Q: A tyrosine sits on a loop amid the site, with aspartates nearby. It belongs to a bacterial DUF6036 domain-containing protein, and the binder is a nanobody.

The target: MIFEEIIVKIAKEFDKKKIPYMIVGGQAVLLYGEPRLTEDIDITLGVDIDFLDEIKKVCKKCGLLMIKGITDDFTKKTNVLPCVEKSNRIKVDFIFSYSDYEKQAMNKARRVKIANTFVKFASPEDVIIHKIVAGRPRDMEDIKNILLKQNRKIDKDYIVKWLDEFSKLENYKNIKSEFQKILKSCLNT

The starting nanobody: EVQLVESGGGLVQAGGSLGLSCSASGLKYGFGVKGWYRQAPGKQREFVARILSDEISKYADTVKGRFTISRDNAKNTVYLQMNSLKPEDTAVYYCSSLVFRPQKYWGQGTLVTVSS

Structure prediction before any mutation:
Amino acid sequence: MIFEEIIVKIAKEFDKKKIPYMIVGGQAVLLYGEPRLTEDIDITLGVDIDFLDEIKKVCKKCGLLMIKGITDDFTKKTNVLPCVEKSNRIKVDFIFSYSDYEKQAMNKARRVKIANTFVKFASPEDVIIHKIVAGRPRDMEDIKNILLKQNRKIDKDYIVKWLDEFSKLENYKNIKSEFQKILKSCLNT
Amino acid sequence: EVQLVESGGGLVQAGGSLGLSCSASGLKYGFGVKGWYRQAPGKQREFVARILSDEISKYADTVKGRFTISRDNAKNTVYLQMNSLKPEDTAVYYCSSLVFRPQKYWGQGTLVTVSS
Repeated sequence: MIFEEIIVKIAKEFDKKKIPYMIVGGQAVLLYGEPRLTEDIDITLGVDIDFLDEIKKVCKKCGLLMIKGITDDFTKKTNVLPCVEKSNRIKVDFIFSYSDYEKQAMNKARRVKIANTFVKFASPEDVIIHKIVAGRPRDMEDIKNILLKQNRKIDKDYIVKWLDEFSKLENYKNIKSEFQKILKSCLNT
Repeated sequence: EVQLVESGGGLVQAGGSLGLSCSASGLKYGFGVKGWYRQAPGKQREFVARILSDEISKYADTVKGRFTISRDNAKNTVYLQMNSLKPEDTAVYYCSSLVFRPQKYWGQGTLVTVSS
């Protein structure tokens, strides 16, 4: 599988350099929820932008090209390093996230065996948290599908705890109520 | 709305000291990574220092031993004590806060000028 080959290559290099990471986004949805078309690879990094040069070295070794016109200053301001895998033109986004939340989320990451390599994926709870904060319609559907498929395996109290903390930020004041609406809709389905 | 406001910038002689502070409003959150970054004229923004909610700190190699980051969670304030200042420390200094990726909050910056 092309996505798995790219992911394994990246995971091997990050493990070698001891760079904390986890796979998130659509690739994690395929793992925990319903199959759907996904065209991107999204990776959260447990390091700050002072590691940018090290991440760029990994990208080069893995056959990833920087998007033309994206400067280091763009990444330093936004925490986003967008790349394209050379052979297949698959978008690979790295997001720098050295934070209290992400450090503990990475400790909860699931080790998934792919082609003799253990790859770190965000826990289903942390995938839900990332998506409820992102708040797009597709993200809401992904959350619902994960909740339905995983059933009682999801630690809802852990999710609510973090949504409570994040909702103290004005930009995120509604995320707990949005999650509760999704939970209610799962009971009615 | 989250707002970060830096203060304490100004003109100082080489070898001198300055203390910067960054106050947050709309961000009454005891955890979250707070940091200082700087941008000299014609250069890219660069990392200076960061501090976690448990007060573990990291520094750029160019400032280690001269700069100290600290935080007061009760006041929602982060500080940067800058000692033994050099002309190459001249820059606009920005504070930042990251609670949840990728939303990084930035202040407007405070100018520090170190004269030789």

How should I read the outcomes?

A: As predictions, since every structure and every effect on binding is computed rather than measured. Numbering is sequential along each chain, with no antibody scheme. The tyrosine is target Y98, and all edits are to the binder.

Q: The first round is R50Y+Q103G. What happens?

A: Binder R50, in CDR2, forms salt bridges with target D48 and D50 and rests on Y98; binder Q103, in CDR3, grazes target Y172. The variant is predicted to bind far more weakly, with no reliable pose. Tyrosine cannot supply the charge those aspartates probably need, though the glycine may also matter.

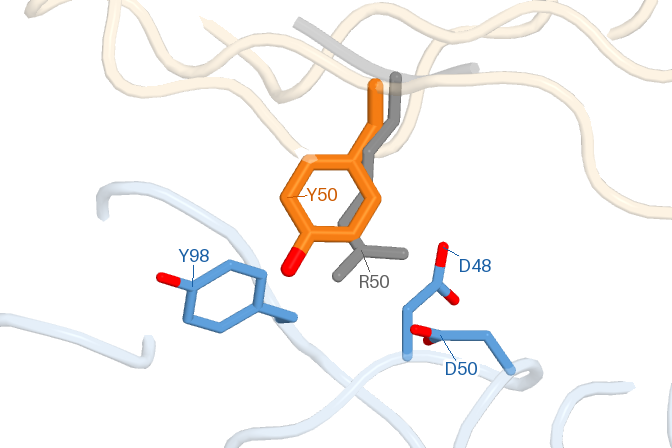
R50Y beside target D48, D50 and Y98, with the old side chain gray, the new one orange and target residues blue. In every panel, a dashed line is a polar contact in that particular model; a bond that most other predictions lack is treated as absent in the text.

Q: What about R50M+V99A+K104Q?

A: Besides R50, this replaces CDR3's V99, against target F166 and L169, and K104, which pairs with target D48 and hydrogen-bonds to N79. The modelled interface deteriorates sharply. No dependable placement emerges, plausibly because both positive partners of D48 are gone.

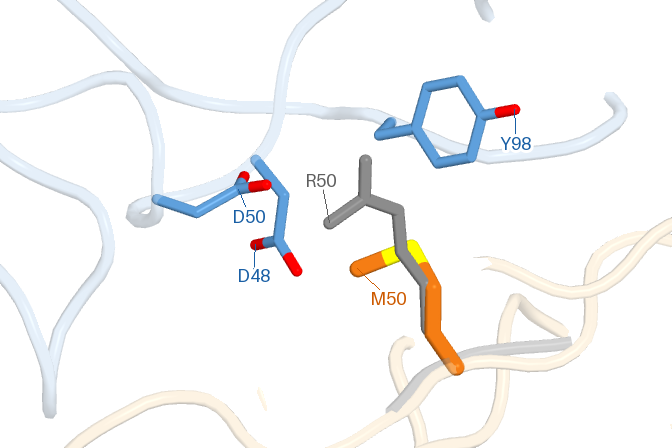
R50M laid onto the earlier pose, near target D48, D50 and Y98.

Q: And F100R+Y105T, in CDR3?

A: Binder F100 nestles among target Y101, I129, H130, V133 and F166, while binder Y105 skims target L169 and N171. Predicted binding is much weaker, and the pose is uncertain. Burying a charge in that largely hydrophobic patch is the likelier cost.

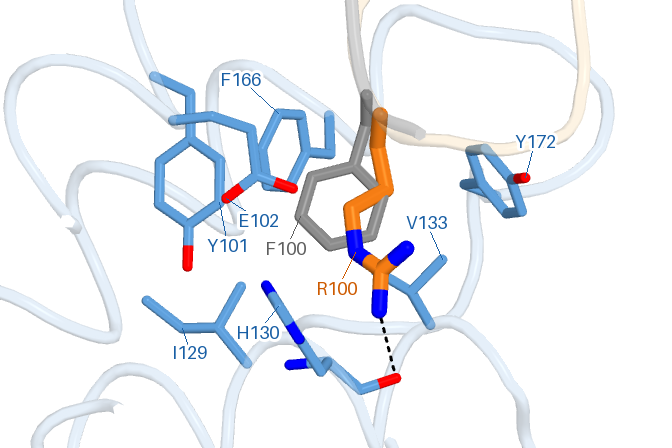
F100R among target Y101, I129, H130, V133 and F166.

Q: How does D54S+Q103L fare?

A: Binder D54, in CDR2, has no lasting contact, and Q103 only brushes target Y172. The modelled interface improves, making this the running best. Binder L103 lies against target V133, F166, L169 and Y172, and binder S54 just reaches target D100. Leucine suits that greasy surface, and shedding an acid near D100 may help too.

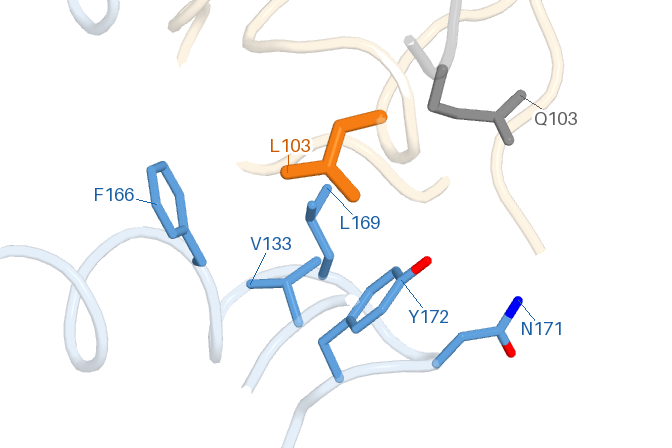
Q103L with target V133, F166, L169 and Y172.

Q: Building on that, L27M+K58G?

A: CDR1's L27 leans on target L169, and CDR2's K58 makes a salt bridge with target D50. This pair is predicted to bind much more weakly. Binder M27 reaches target E165, F166 and L169, but G58 loses touch, the nanobody shifts, and its framework Y37 lets go of target D48 and I49. Either edit could drive the shift.

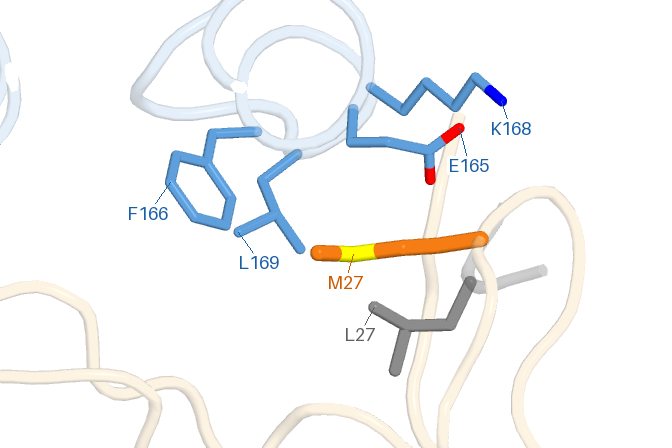
L27M near target E165, F166 and L169, with the old binder laid onto the new pose.

Q: What does R50V+P102V do?

A: Binder R50 holds target D48 and D50, and CDR3's P102 touches target V133. A large deterioration of the modelled interface follows, leaving no trustworthy pose. Losing the arginine's salt bridges could suffice, so the effect of valine at binder 102 stays unknown.

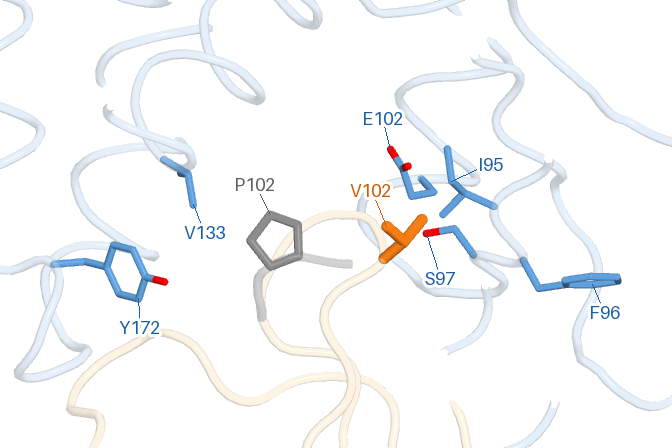
P102V laid onto the earlier pose, near target I95, S97 and V133.

Q: Next is L52M+P102G+K104R.

A: CDR2's L52 covers target Y98, S99 and D100, binder P102 meets target V133, and binder K104 hydrogen-bonds to target N79. Binding is predicted to be tighter, so all three edits enter the running best. Binder M52 lies on target Y98, D100 and K103, and G102 grazes target I95. Binder R104 keeps the N79 bond and adds a salt bridge to D48. Arginine's reach or glycine's flexibility may help, but neither is isolated.

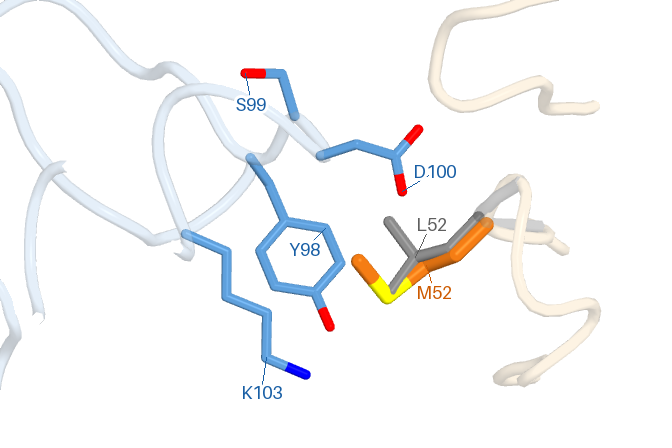
L52M beside target Y98, S99, D100 and K103.

Q: What of S53D+S54D+K58I, all in CDR2?

A: Binder S53 hydrogen-bonds to target D100, which S54 brushes, and binder K58 now only skims target D50 and F51. The design is predicted to bind more weakly. Binder D53 keeps a backbone bond to D100 but brings a like charge close, so repulsion is a reasonable suspect. Binder D54 grazes target K103, and I58 settles on target Y98.

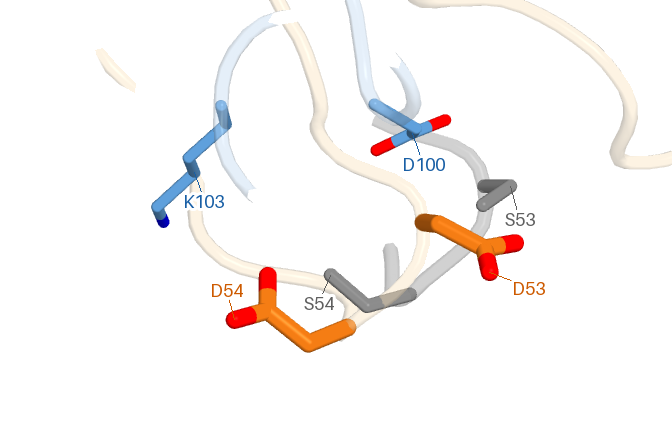
S53D and S54D near target D100 and K103.

Q: And V33L+R101N?

A: CDR1's V33 sits on target Y98 and S99. CDR3's R101 pairs with target D42, hydrogen-bonds to T44, touches I95 and H130, and binds S97 and E102 through its backbone. The modelled interface is about as good as before, and the running best stays. Binder L33 meets target D48 and Y98; N101 retains the backbone bonds and H130. The arginine's salt bridge therefore looks dispensable.

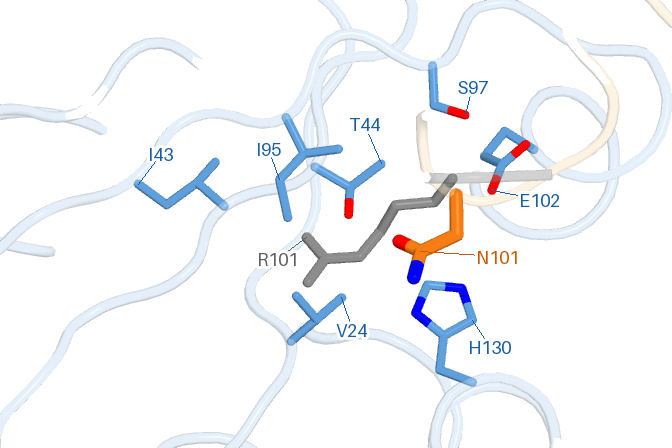
R101N with target T44, I95, S97, E102 and H130.

Q: What comes of S54K+F100Y?

A: Binder S54 lies at the edge of target D100, and binder F100 occupies the hydrophobic patch. Much weaker binding is predicted. Binder K54 finds no stable partner, while Y100 keeps most of the ring's contacts but loses target I129. The hydroxyl may fit poorly there, though the contacts hardly explain so large a drop.

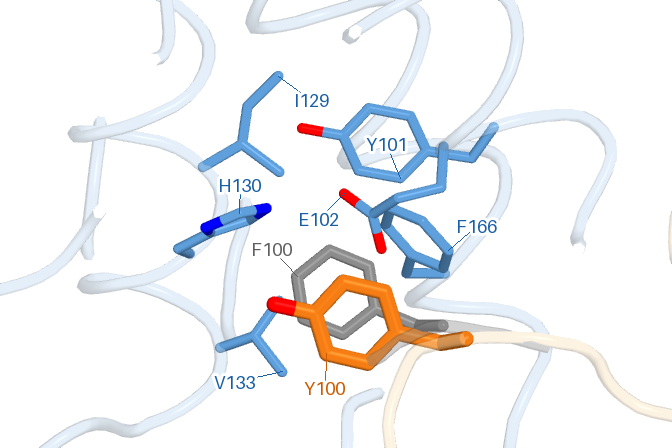
F100Y among target Y101, I129, H130, V133 and F166.

Q: How about V33L+G102F?

A: Binder V33 rests on target Y98 and S99, and G102 lightly touches target I95. The modelled interface deteriorates markedly. Binder L33 keeps Y98; F102 presses on target V80 and I95, while binder R101 loses its links to target D42, T44 and E102. Since L33 was tolerated alongside R101N, the bulky ring probably disturbs CDR3.

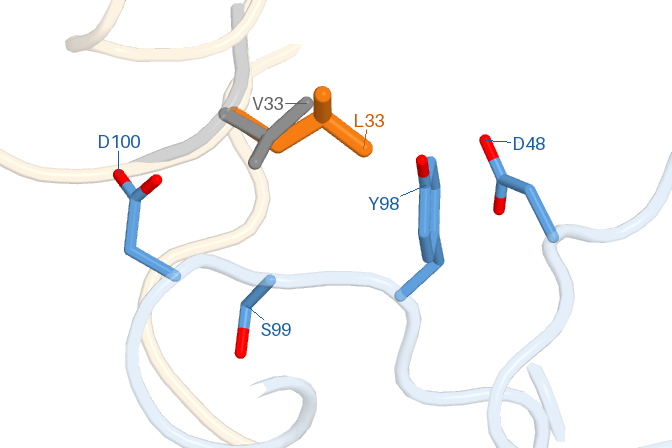
V33L near target D48, Y98, S99 and D100.

Q: Then K28Y+V33N, in CDR1?

A: Binder K28 lies along target K168, and V33 on target Y98 and S99. Predicted binding is essentially unchanged, and neither edit is kept. Binder Y28 skims target E165, K168 and L169. Binder N33 hydrogen-bonds to target D48 and the Y98 backbone, but binder Y37 loses its own bond to D48, so gains and losses may cancel.

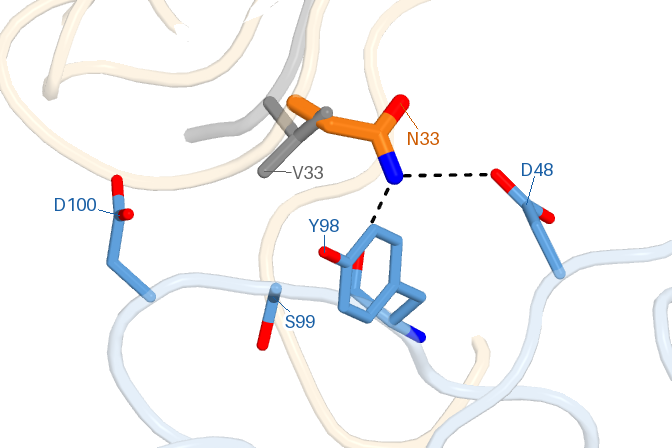
N33, from V33N, near target D48, Y98 and S99.

Q: What is the outcome for R50K+R101D?

A: Binder R50 bridges target D48 and D50, and binder R101 pairs with target D42. The variant is predicted to bind far more weakly and has no credible pose. Lysine keeps the charge but may lack arginine's spread of hydrogen bonds; the new aspartate may also be repelled by target D42 and E102.

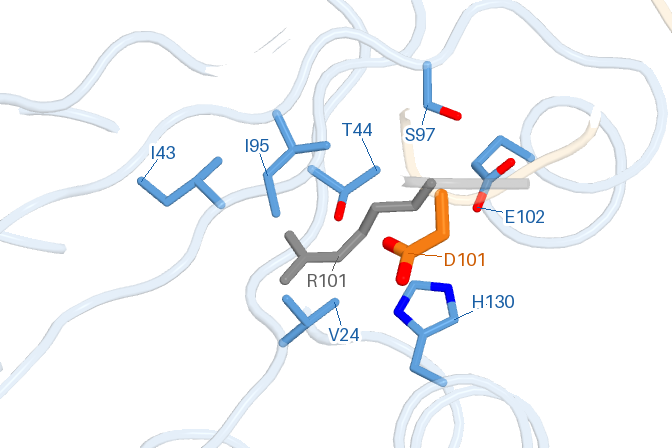
R101D near target T44, S97, E102 and H130.

Q: And R101I+Y105L?

A: Binder R101 reaches target D42, T44, I95 and H130, while Y105 brushes target L169 and Y172. Here the modelled interface deteriorates greatly. Binder I101 keeps the backbone bonds and contacts target Y101, H130 and V133, while L105 loses contact. Those contacts leave the loss unexplained; isoleucine's branching or the missing tyrosine could be responsible.

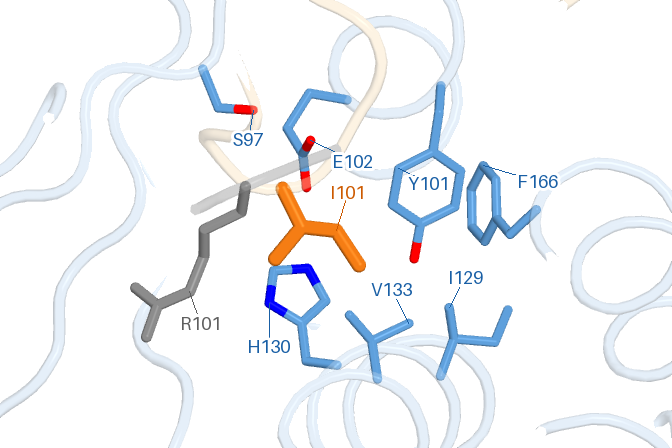
R101I with target S97, Y101, E102, H130 and V133.

Q: What happens with Y29R+R101M?

A: CDR1's Y29 rests on target K168, and binder R101 still points toward target D42 and T44. This design is predicted to bind more tightly and becomes the running best. Binder M101 keeps the backbone bonds and fits against target Y101, I129, H130 and V133. Binder R29 has no steady partner, but neighbouring K28 gains a salt bridge to target E165. A flexible, unbranched chain may suit the patch better than isoleucine, though both edits could contribute.

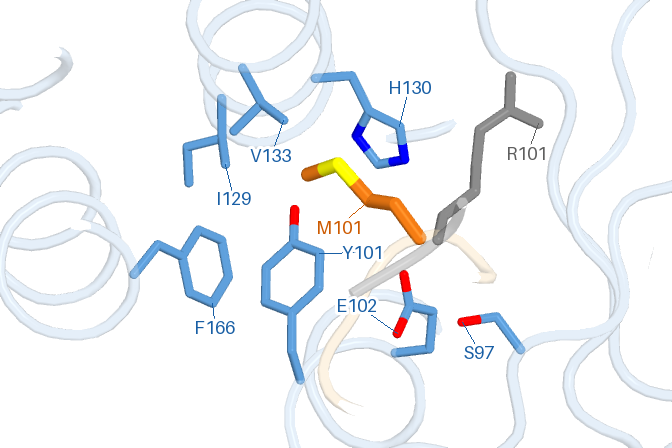
R101M against target Y101, I129, H130 and V133.

Q: And V33A+F100M?

A: Binder V33 covers target Y98 and S99, and binder F100 now touches target Y101, F166, L169 and Y172. Predicted binding weakens greatly. Binder A33 scarcely reaches the target, and M100 meets target V133, F166 and Y172 but misses Y101 and L169. Both edits probably loosen the packing.

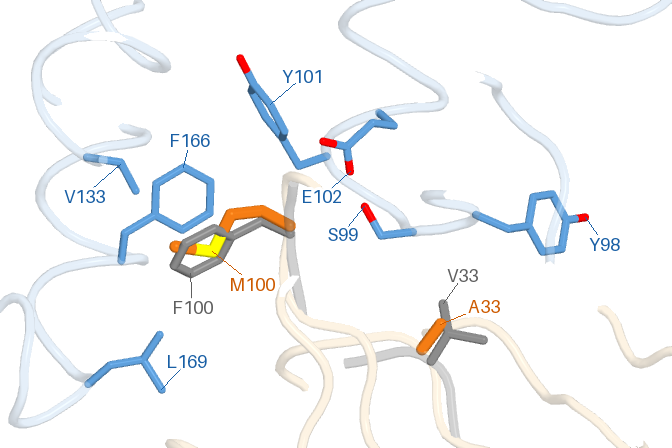
F100M and V33A with target Y98, S99, Y101, V133 and F166.

Q: Which design is best overall?

A: The one carrying Y29R+L52M+D54S+R101M+P102G+Q103L+K104R. It is predicted to bind far more tightly than the start, with a confidently modelled interface.

Its sequence: EVQLVESGGGLVQAGGSLGLSCSASGLKRGFGVKGWYRQAPGKQREFVARIMSSEISKYADTVKGRFTISRDNAKNTVYLQMNSLKPEDTAVYYCSSLVFMGLRYWGQGTLVTVSS

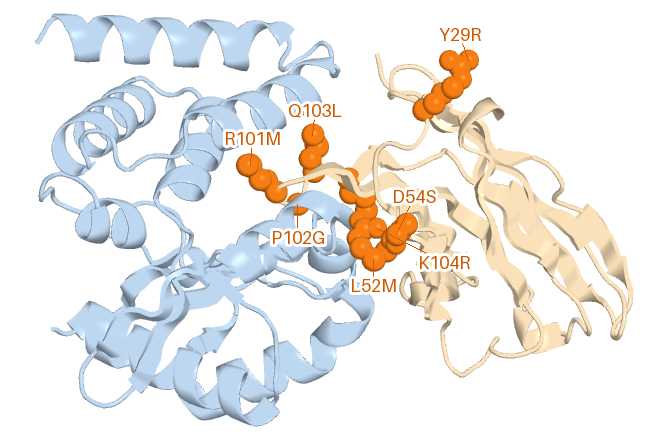
The final complex, target pale blue and binder pale orange, with side chains that differ from the start as orange spheres.

Q: What does this target want from a binder?

A: The predictions favor positive charge facing target D48 and D50, from binder R50, R104 and K58. They also favor nonpolar CDR3 side chains, F100, M101 and L103, on the surface running from target Y101 and I129 to F166 and Y172. Small, flexible G102 appears to suit the loop, whose backbone bonds to target N79, S97 and E102.

Binder V33 and M52 cover target Y98, although leucine or asparagine seems tolerable at 33. Neutral serines at binder 53 and 54 suit the neighbourhood of target D100, and framework Y37, Q44, R45 and W106 hold target D48, K76 and K77.

The predictions argue against replacing binder R50 or F100, adding acids near target D100, and placing a bulky ring at binder 102. Every edit came with others, so each of these preferences remains an inference.